Target, an Abi-like family protein from Hyphomonas (possibly one domain of it): MLYDKPPTSGDEQISLLKGRGLVCADEALVRRWLVTVGYYRLSAYWLPYELPPPVGQTRSKTFAPDTPFESIVDIYTFDRQLRLLVTEAIER
Starting binder, a 76-residue minibinder: QSRIDRILEKIKELFKKFIEKHGPEDVQEKLEKALEEIVKDFKKESDGDDDEDLKKLDKLLRKLIKAVFKEFAGSR

Co-folded model of the target and the binder:
């Protein structure tokens, strides 16, 4: 499991995600996001794109077919945009 | 138009743009319906008091994100 063995580099993390079926068309972009946001923080946003877990397990650790990394970035960015919008509204 | 109504319009616009970019058509339809229900419920709970309604916006945002996770997890 990923929590038992921290990844040592962005390239190792990309290889792991690709092995699980994530589509990483622009690997330089993927590496940049992994470095700037962090693997484990981003992982919270890719859980919805994993196939359903087998009965009795918490995760499948396998991405649904044709899941692009950009979709994960989009949901992360969306969550951030919503939070900023409400914060700005409260301050006015 | 109230401050809350203007904010809700911006949230709906942002959420609809997100929906258009993501998922198969059935997921998009479910998220559109979820958006309508979440906003409808928020307006039913709103009394027009700006300060209390602003605090309820955080609950609305959590419901929206939860709806996204639910439908994406269920769309496989």
């Amino acid at each position: 499991m990923l929590y038992d063995k921290p990844p040592t580099s962005g390239d190792e993390q990309i290889s792991l995600l690709k092995g699980r079926g994530l589509v990483c068309a622009d690997e330089a972009l993927v590496r940049r996001w992994l470095v700037t946001v962090g693997y484990y923080r981003l992982s919270a946003y890719w859980l919805p794109y994993e196939l359903p877990p087998p009965v009795g397990q918490t995760r499948s650790k396998t991405f649904a077919p044709d899941t692009p990394f950009e979709s994960i970035v989009d949901i992360y960015t969306f969550d951030r945009q919503l939070r900023l919008l409400v914060t700005e509204a409260i301050e006015r | 138009q109230s401050r809350i109504d203007r904010i809700l319009e911006k949230i709906k616009e942002l959420f609809k743009k997100f929906i258009e970019k993501h998922g198969p058509e059935d997921v998009q339809e479910k998220l559109e319906k979820a958006l309508e229900e979440i906003v409808k419920d928020f307006k039913k709970e709103s009394d027009g008091d700006d300060d209390e309604d602003l605090k309820k916006l955080d609950k609305l945002l959590r419901k929206l994100i939860k709806a996204v996770f639910k439908e994406f997890a269920g769309s496989r």

The binding site lies mostly on target helices, around Ala44 to Tyr49, Asp74 to Val86 and Ala89 to Ile90, with loop residues Glu50 to Pro52, Ala64 and Arg92 at its edges. It mixes greasy side chains (Phe78, Leu82, Leu85, Val86, Ile90) with charged ones (Asp74, Asp79, Arg83, Arg92). The binder meets it with two helices. From helix 1, binder residues Ile7, Leu14, Phe15 and Phe18 supply greasy contacts, while Arg3 and His22 form hydrogen bonds. From helix 3 come Leu54, Leu61, Ile65, Phe69 and Phe72, followed by Arg76 in the closing loop.

Every structure and outcome here is computed, not measured, so whether any of these designs really binds is unknown. Each design is compared with the parent, the best design so far.

## Design 1: I7V, L14I and I65M

Does combining I7V, L14I and I65M improve binding to the target?

Result: Yes, binding is predicted to improve, and all three replacements join the parent. Ile14 keeps Leu14's contacts with target Phe78, Gln81 and Leu82. Val7 rests on target Leu85 where Ile7 touched Ala89, and Met65 keeps Phe78 and Asp79 but loses Leu82. All three swaps are greasy for greasy, and these small shifts don't explain the gain or show which replacement matters.

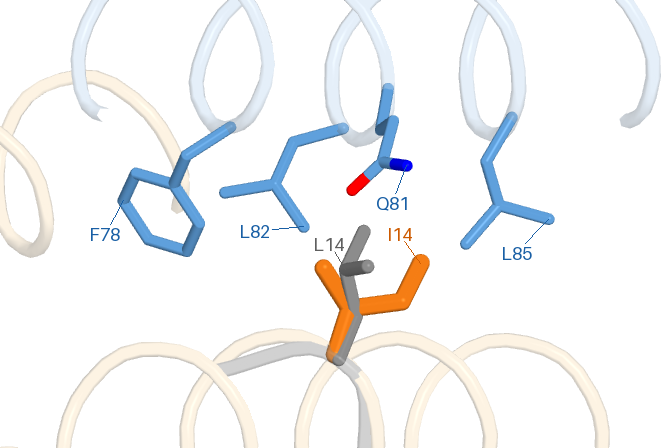
Close-up of L14I, with the old side chain gray, the new one orange and target residues Phe78, Gln81, Leu82 and Leu85 blue. Only one of the repeated predictions is pictured each time, with dashes for its possible hydrogen bonds; some don't hold up in repeat predictions, and the text doesn't count them.

## Design 2: K10L, I11V and I14N

Would K10L, I11V and I14N together tighten or loosen the grip on the target?

Result: Loosen it, according to the prediction, so the parent is unchanged. Leu10 still touches target Leu85, and Val11 still touches Leu82. The clearest change is at position 14, where Ile14 covers target Phe78, Gln81 and Leu82 but Asn14 reaches only Leu85. A polar side chain probably suits this greasy patch poorly, though the three replacements are not separated.

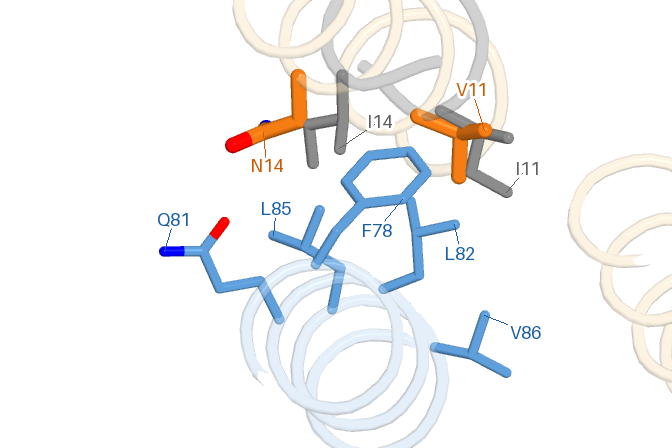
Close-up of I14N and I11V, with target residues Phe78, Gln81, Leu82, Leu85 and Val86.

## Design 3: H22N

Is H22N, near the end of helix 1, expected to be affinity-enhancing or affinity-reducing?

Result: Expected to be enhancing, and Asn22 enters the parent. The local contacts don't explain why. His22 touches target Ser71 and Asp74 and hydrogen-bonds to Asp74, while the smaller Asn22 only rests against Asp74. Elsewhere, binder Phe69 gains contacts with target Tyr45 and Ile75, which may contribute.

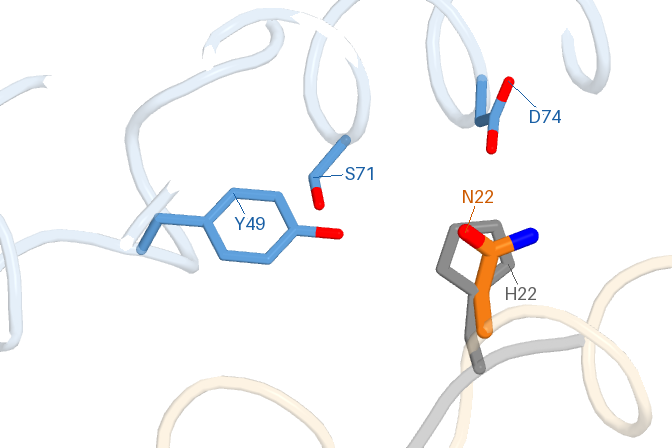
Close-up of H22N, with target residues Tyr49, Ser71 and Asp74.

## Design 4: V68Y, F69W and R76K

If V68Y, F69W and R76K were made together, would you call the result a stronger or weaker binder?

Result: Weaker, by a wide predicted margin, so none is kept. Tyr68 actually gains contacts, including a hydrogen bond to target Tyr49, where Val68 has almost none. Trp69 keeps target Pro48 and Ile75 but loses Tyr45, and Lys76 keeps Ala64 but loses Tyr49. The added bulk at 68 and 69 may be hard to accommodate, but the trial cannot say which replacement does the harm.

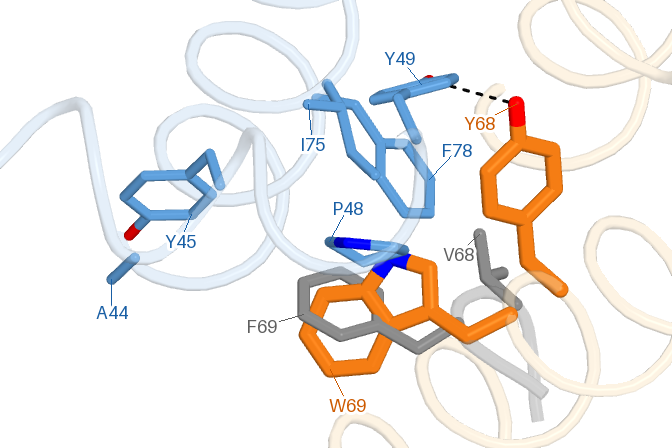
Close-up of F69W and V68Y, with target residues Ala44, Tyr45, Pro48, Tyr49, Ile75 and Phe78.

## Design 5: K10Q, F18K and F69Y

How would K10Q, F18K and F69Y, made together, change the binder's engagement with the target?

Result: The prediction is that they weaken engagement greatly, and the parent stands. Gln10 still touches target Leu85. Tyr69 keeps Pro48 and Ile75 and hydrogen-bonds to the backbone of Tyr45. Phe18 sits against target Asp74, Ile75 and Phe78; Lys18 forms a salt bridge with Asp74 but gives up Ile75, and binder Lys21 loses its own salt bridge to that same Asp74. Trading a greasy ring for a charge is a plausible cause, though not an isolated one.

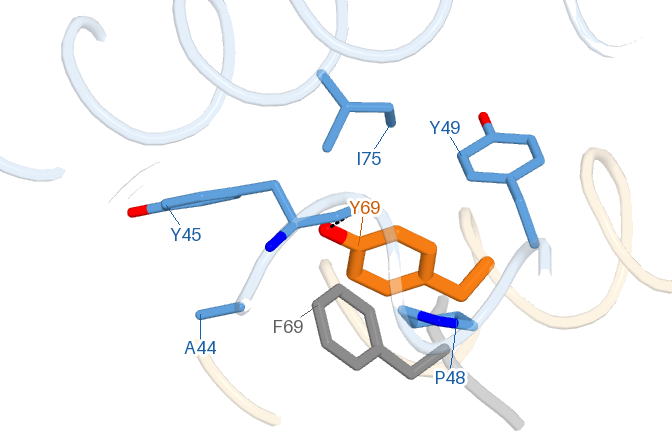
Close-up of F69Y, with target residues Ala44, Tyr45, Pro48, Tyr49 and Ile75.

## Design 6: R3K and R62D

Does pairing R3K on helix 1 with R62D on helix 3 improve binding to the target?

Result: Yes, the pair is predicted to improve it, and both replacements are carried forward. Lys3 hydrogen-bonds to the backbone of target Ala89, as Arg3 does, and also to that of Arg92. Arg62 has no lasting contact, whereas Asp62 forms a salt bridge with target Arg83. Placing a negative charge by that positive one probably helps, but the pair was not split.

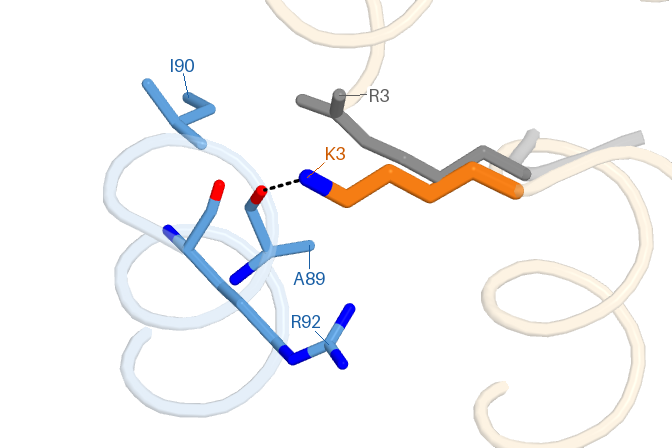
Close-up of R3K, with target residues Ala89, Ile90 and Arg92.

## Design 7: F72Y

Would F72Y, near the end of helix 3, tighten or loosen the grip on the target?

Result: Loosen it, the prediction says, so Phe72 stays. Phe72 lies against target Tyr49. Tyr72 loses that contact and has only a marginal one with Pro48. The two side chains differ by a single hydroxyl, so the added polar group is probably unwelcome here.

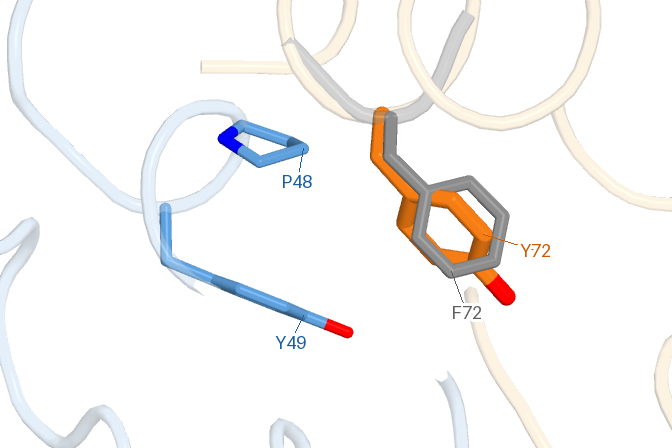
Close-up of F72Y, with target residues Pro48 and Tyr49.

## Design 8: D58H, L61M and D62N

Is the combination of D58H, L61M and D62N expected to be affinity-enhancing or affinity-reducing?

Result: Expected to be strongly reducing, and the parent is kept. Asp58 and Asp62 both form salt bridges with target Arg83. His58 turns to target Val86 and Ile90 instead, and Asn62 has no steady contact. Met61 keeps Leu82 and Arg83 but loses Val86. Removing both negative charges facing Arg83 is a likely part of the loss, with L61M's share unknown.

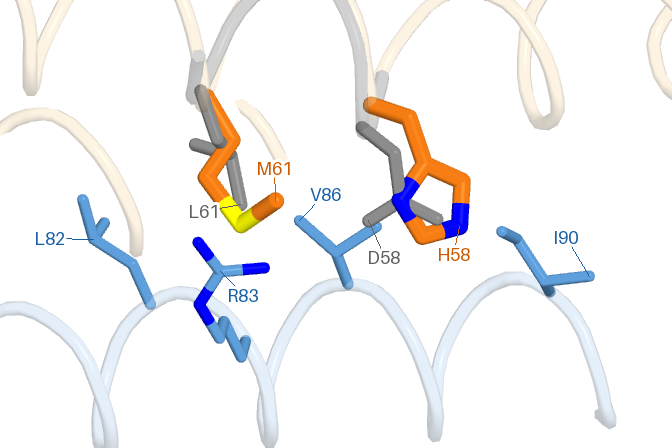
Close-up of L61M and D58H, with target residues Leu82, Arg83, Val86 and Ile90.

## Design 9: D58Y

If D58Y were made alone, would you call the result a stronger or weaker binder?

Result: Neither; it is predicted to be comparable to before, and Asp58 remains. Asp58 offers target Arg83 a salt bridge and a hydrogen bond from its backbone. Tyr58 gives up both, but touches target Val86 and Ile90 and hydrogen-bonds to Thr87. The new contacts may roughly offset the lost ones.

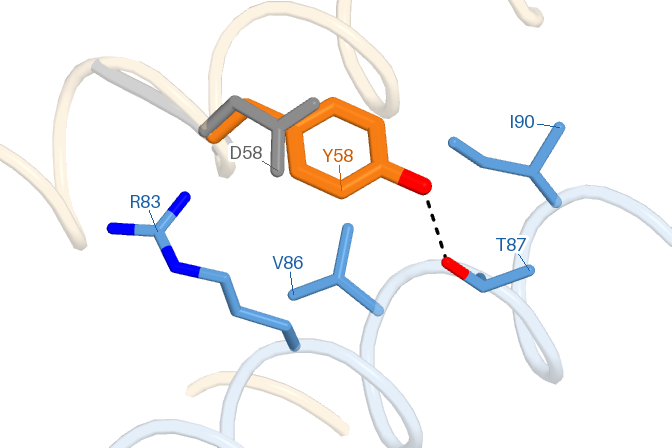
Close-up of D58Y, with target residues Arg83, Val86, Thr87 and Ile90.

## Design 10: D58W, F69I and A73T

How would D58W, F69I and A73T together change the binder's engagement with the target?

Result: They are predicted to weaken it, and none is kept. Trp58 spreads over target Arg83, Val86, Thr87 and Ile90 but loses Asp58's salt bridge. Ile69 keeps Pro48 yet gives up Tyr45 and Ile75, while Thr73, like Ala73, has only a marginal contact with Pro48. The smaller, non-aromatic side chain at 69 may cost contact, though D58W could also contribute.

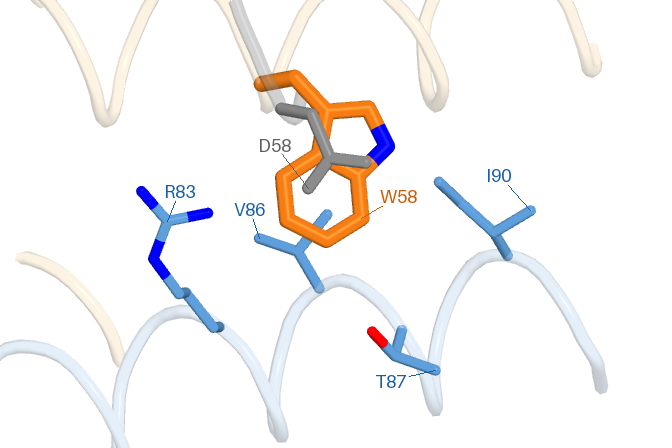
Close-up of D58W, with target residues Arg83, Val86, Thr87 and Ile90.

## Design 11: R76Q

Does R76Q, in the loop at the binder's end, improve binding to the target?

Result: Yes, it is predicted to, and Gln76 joins the parent. Arg76 rests on target Tyr49 and Ala64. Gln76 keeps both, adds Glu50 and hydrogen-bonds to the backbone of Pro48. That added hydrogen bond is a reasonable explanation for the gain.

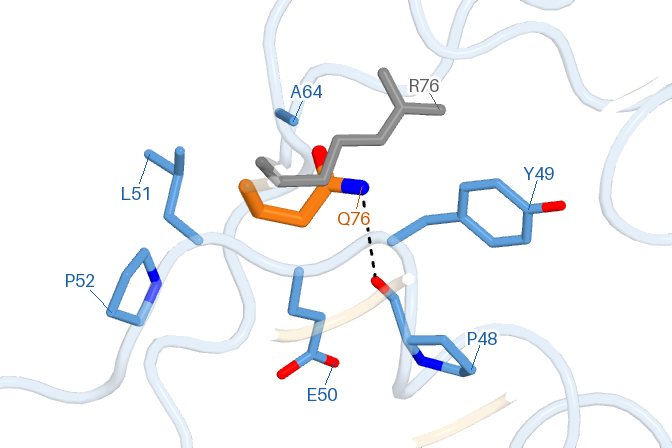
Close-up of R76Q, with target residues Pro48, Tyr49, Glu50, Leu51, Pro52 and Ala64.

## Design 12: V68L, F69G and F72T

Would V68L, F69G and F72T together tighten or loosen the grip on the target?

Result: Loosen it considerably, by prediction, so the parent holds. Leu68 gains a contact with target Phe78, and Thr72 still touches Tyr49 while adding a hydrogen bond to it. Gly69, however, keeps only a trace of Phe69's contact with Pro48 and loses Tyr45 and Ile75. Stripping away two aromatic rings probably costs more than the other contacts return, although the shares are not separated.

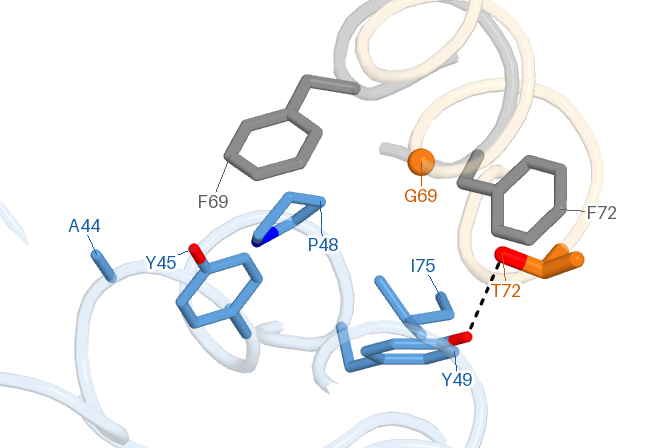
Close-up of F69G and F72T, with target residues Ala44, Tyr45, Pro48, Tyr49 and Ile75.

## Design 13: D51L and A73S

Is the pair D51L and A73S expected to be affinity-enhancing or affinity-reducing?

Result: Expected to be neither, and the parent is unchanged. Asp51 has no steady contact, and Leu51 only grazes target Ile90. Ser73 grazes Leu47 and Pro48, much as Ala73 grazes Pro48. Both positions seem too peripheral to matter much.

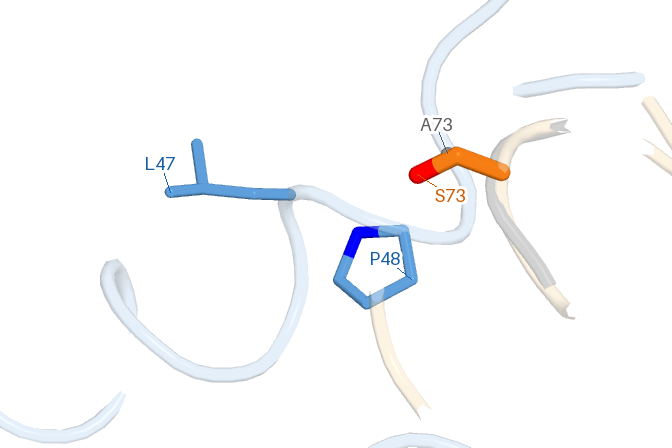
Close-up of A73S, with target residues Leu47 and Pro48.

## Design 14: D58Q

If D58Q were made, would you call the result a stronger or weaker binder?

Result: Neither; the prediction puts it level with the parent, which keeps Asp58. Gln58 retains the backbone hydrogen bond to target Arg83, replaces the salt bridge with a side-chain hydrogen bond to the same residue, and touches Val86. An uncharged polar group seems able to stand in for the acid here.

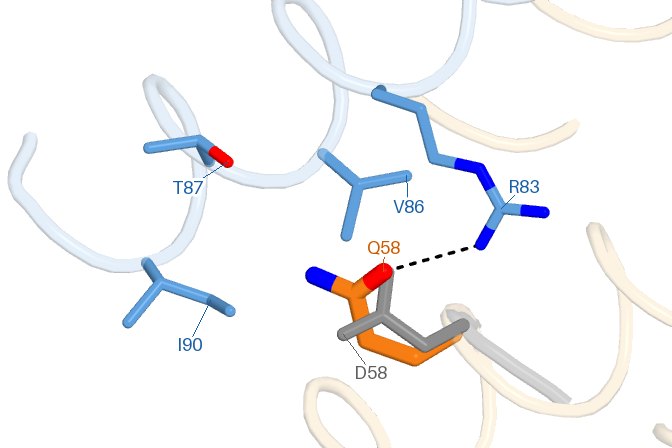
Close-up of D58Q, with target residues Arg83, Val86, Thr87 and Ile90.

## Design 15: L61A

How would L61A, in the middle of helix 3, change the binder's engagement with the target?

Result: It is predicted to weaken engagement, so Leu61 stays. Leu61 touches target Leu82, Arg83 and Val86, while Ala61 reaches only Leu82. With this replacement made alone, the shorter side chain is the likely reason.

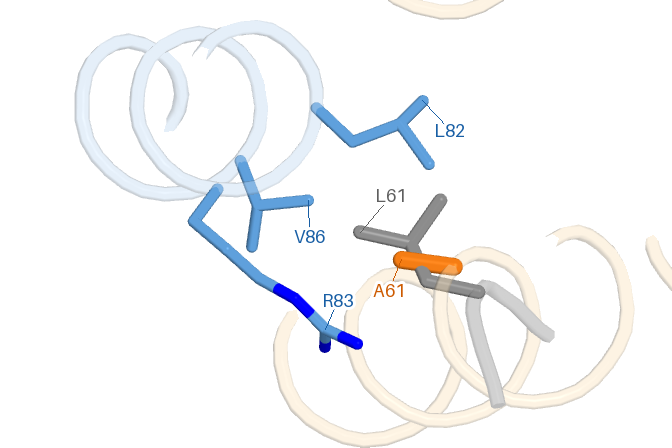
Close-up of L61A, with target residues Leu82, Arg83 and Val86.

## Design 16: K55H and L61V

Does pairing K55H with L61V improve binding to the target?

Result: No, it is predicted to be roughly neutral, and neither replacement is adopted. Val61 keeps target Leu82 and Arg83 but loses Val86. His55 gains Ile90, where Lys55 has no steady contact, and binder Asp58 loses its salt bridge to Arg83. The gain at 55 may offset losses elsewhere, but the pair cannot show that.

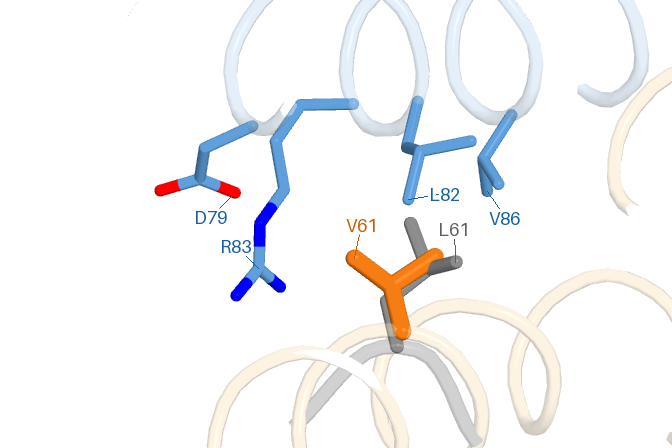
Close-up of L61V, with target residues Asp79, Leu82, Arg83 and Val86.

## The best design

The best design is the parent left by R76Q. It carries R3K, I7V, L14I, H22N, R62D, I65M and R76Q, and is predicted to bind far better than the starting design.

Final binder: QSKIDRVLEKIKEIFKKFIEKNGPEDVQEKLEKALEEIVKDFKKESDGDDDEDLKKLDKLLDKLMKAVFKEFAGSQ

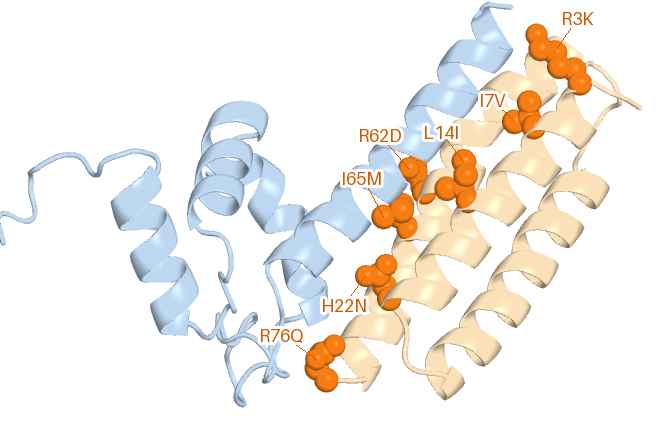
The whole final complex, with the target pale blue, the binder pale orange and the side chains that differ from the start shown as orange spheres.

## What this target wants from a binder

The predictions favor a greasy face on both helices. On helix 1, Ile14, Phe15 and Phe18 cover target Phe78 and its neighbors; the designs with Asn14 or Lys18 do worse, though always alongside other replacements. On helix 3, position 61 wants a greasy side chain with some reach: alanine alone is worse, while valine, paired with K55H, is neutral. Phe72 is favored against target Tyr49, and even tyrosine is worse there. Phe69 looks valuable too, since every design replacing it does worse, but none tests it alone.

Charge helps at particular spots. Asp62 beside target Arg83 and Lys3 near the backbone of Ala89 and Arg92 arrive together in an improved design. Position 58 is more tolerant, as tyrosine and glutamine each match aspartate. At position 76, glutamine is favored over arginine, perhaps for its hydrogen bond to the backbone of Pro48.

What the predictions advise against is polar or charged groups in the greasy patches, shortening Leu61 to alanine, and removing both acids facing Arg83 at once. A new contact is no guarantee either: several designs gain hydrogen bonds or salt bridges and are still predicted to bind worse.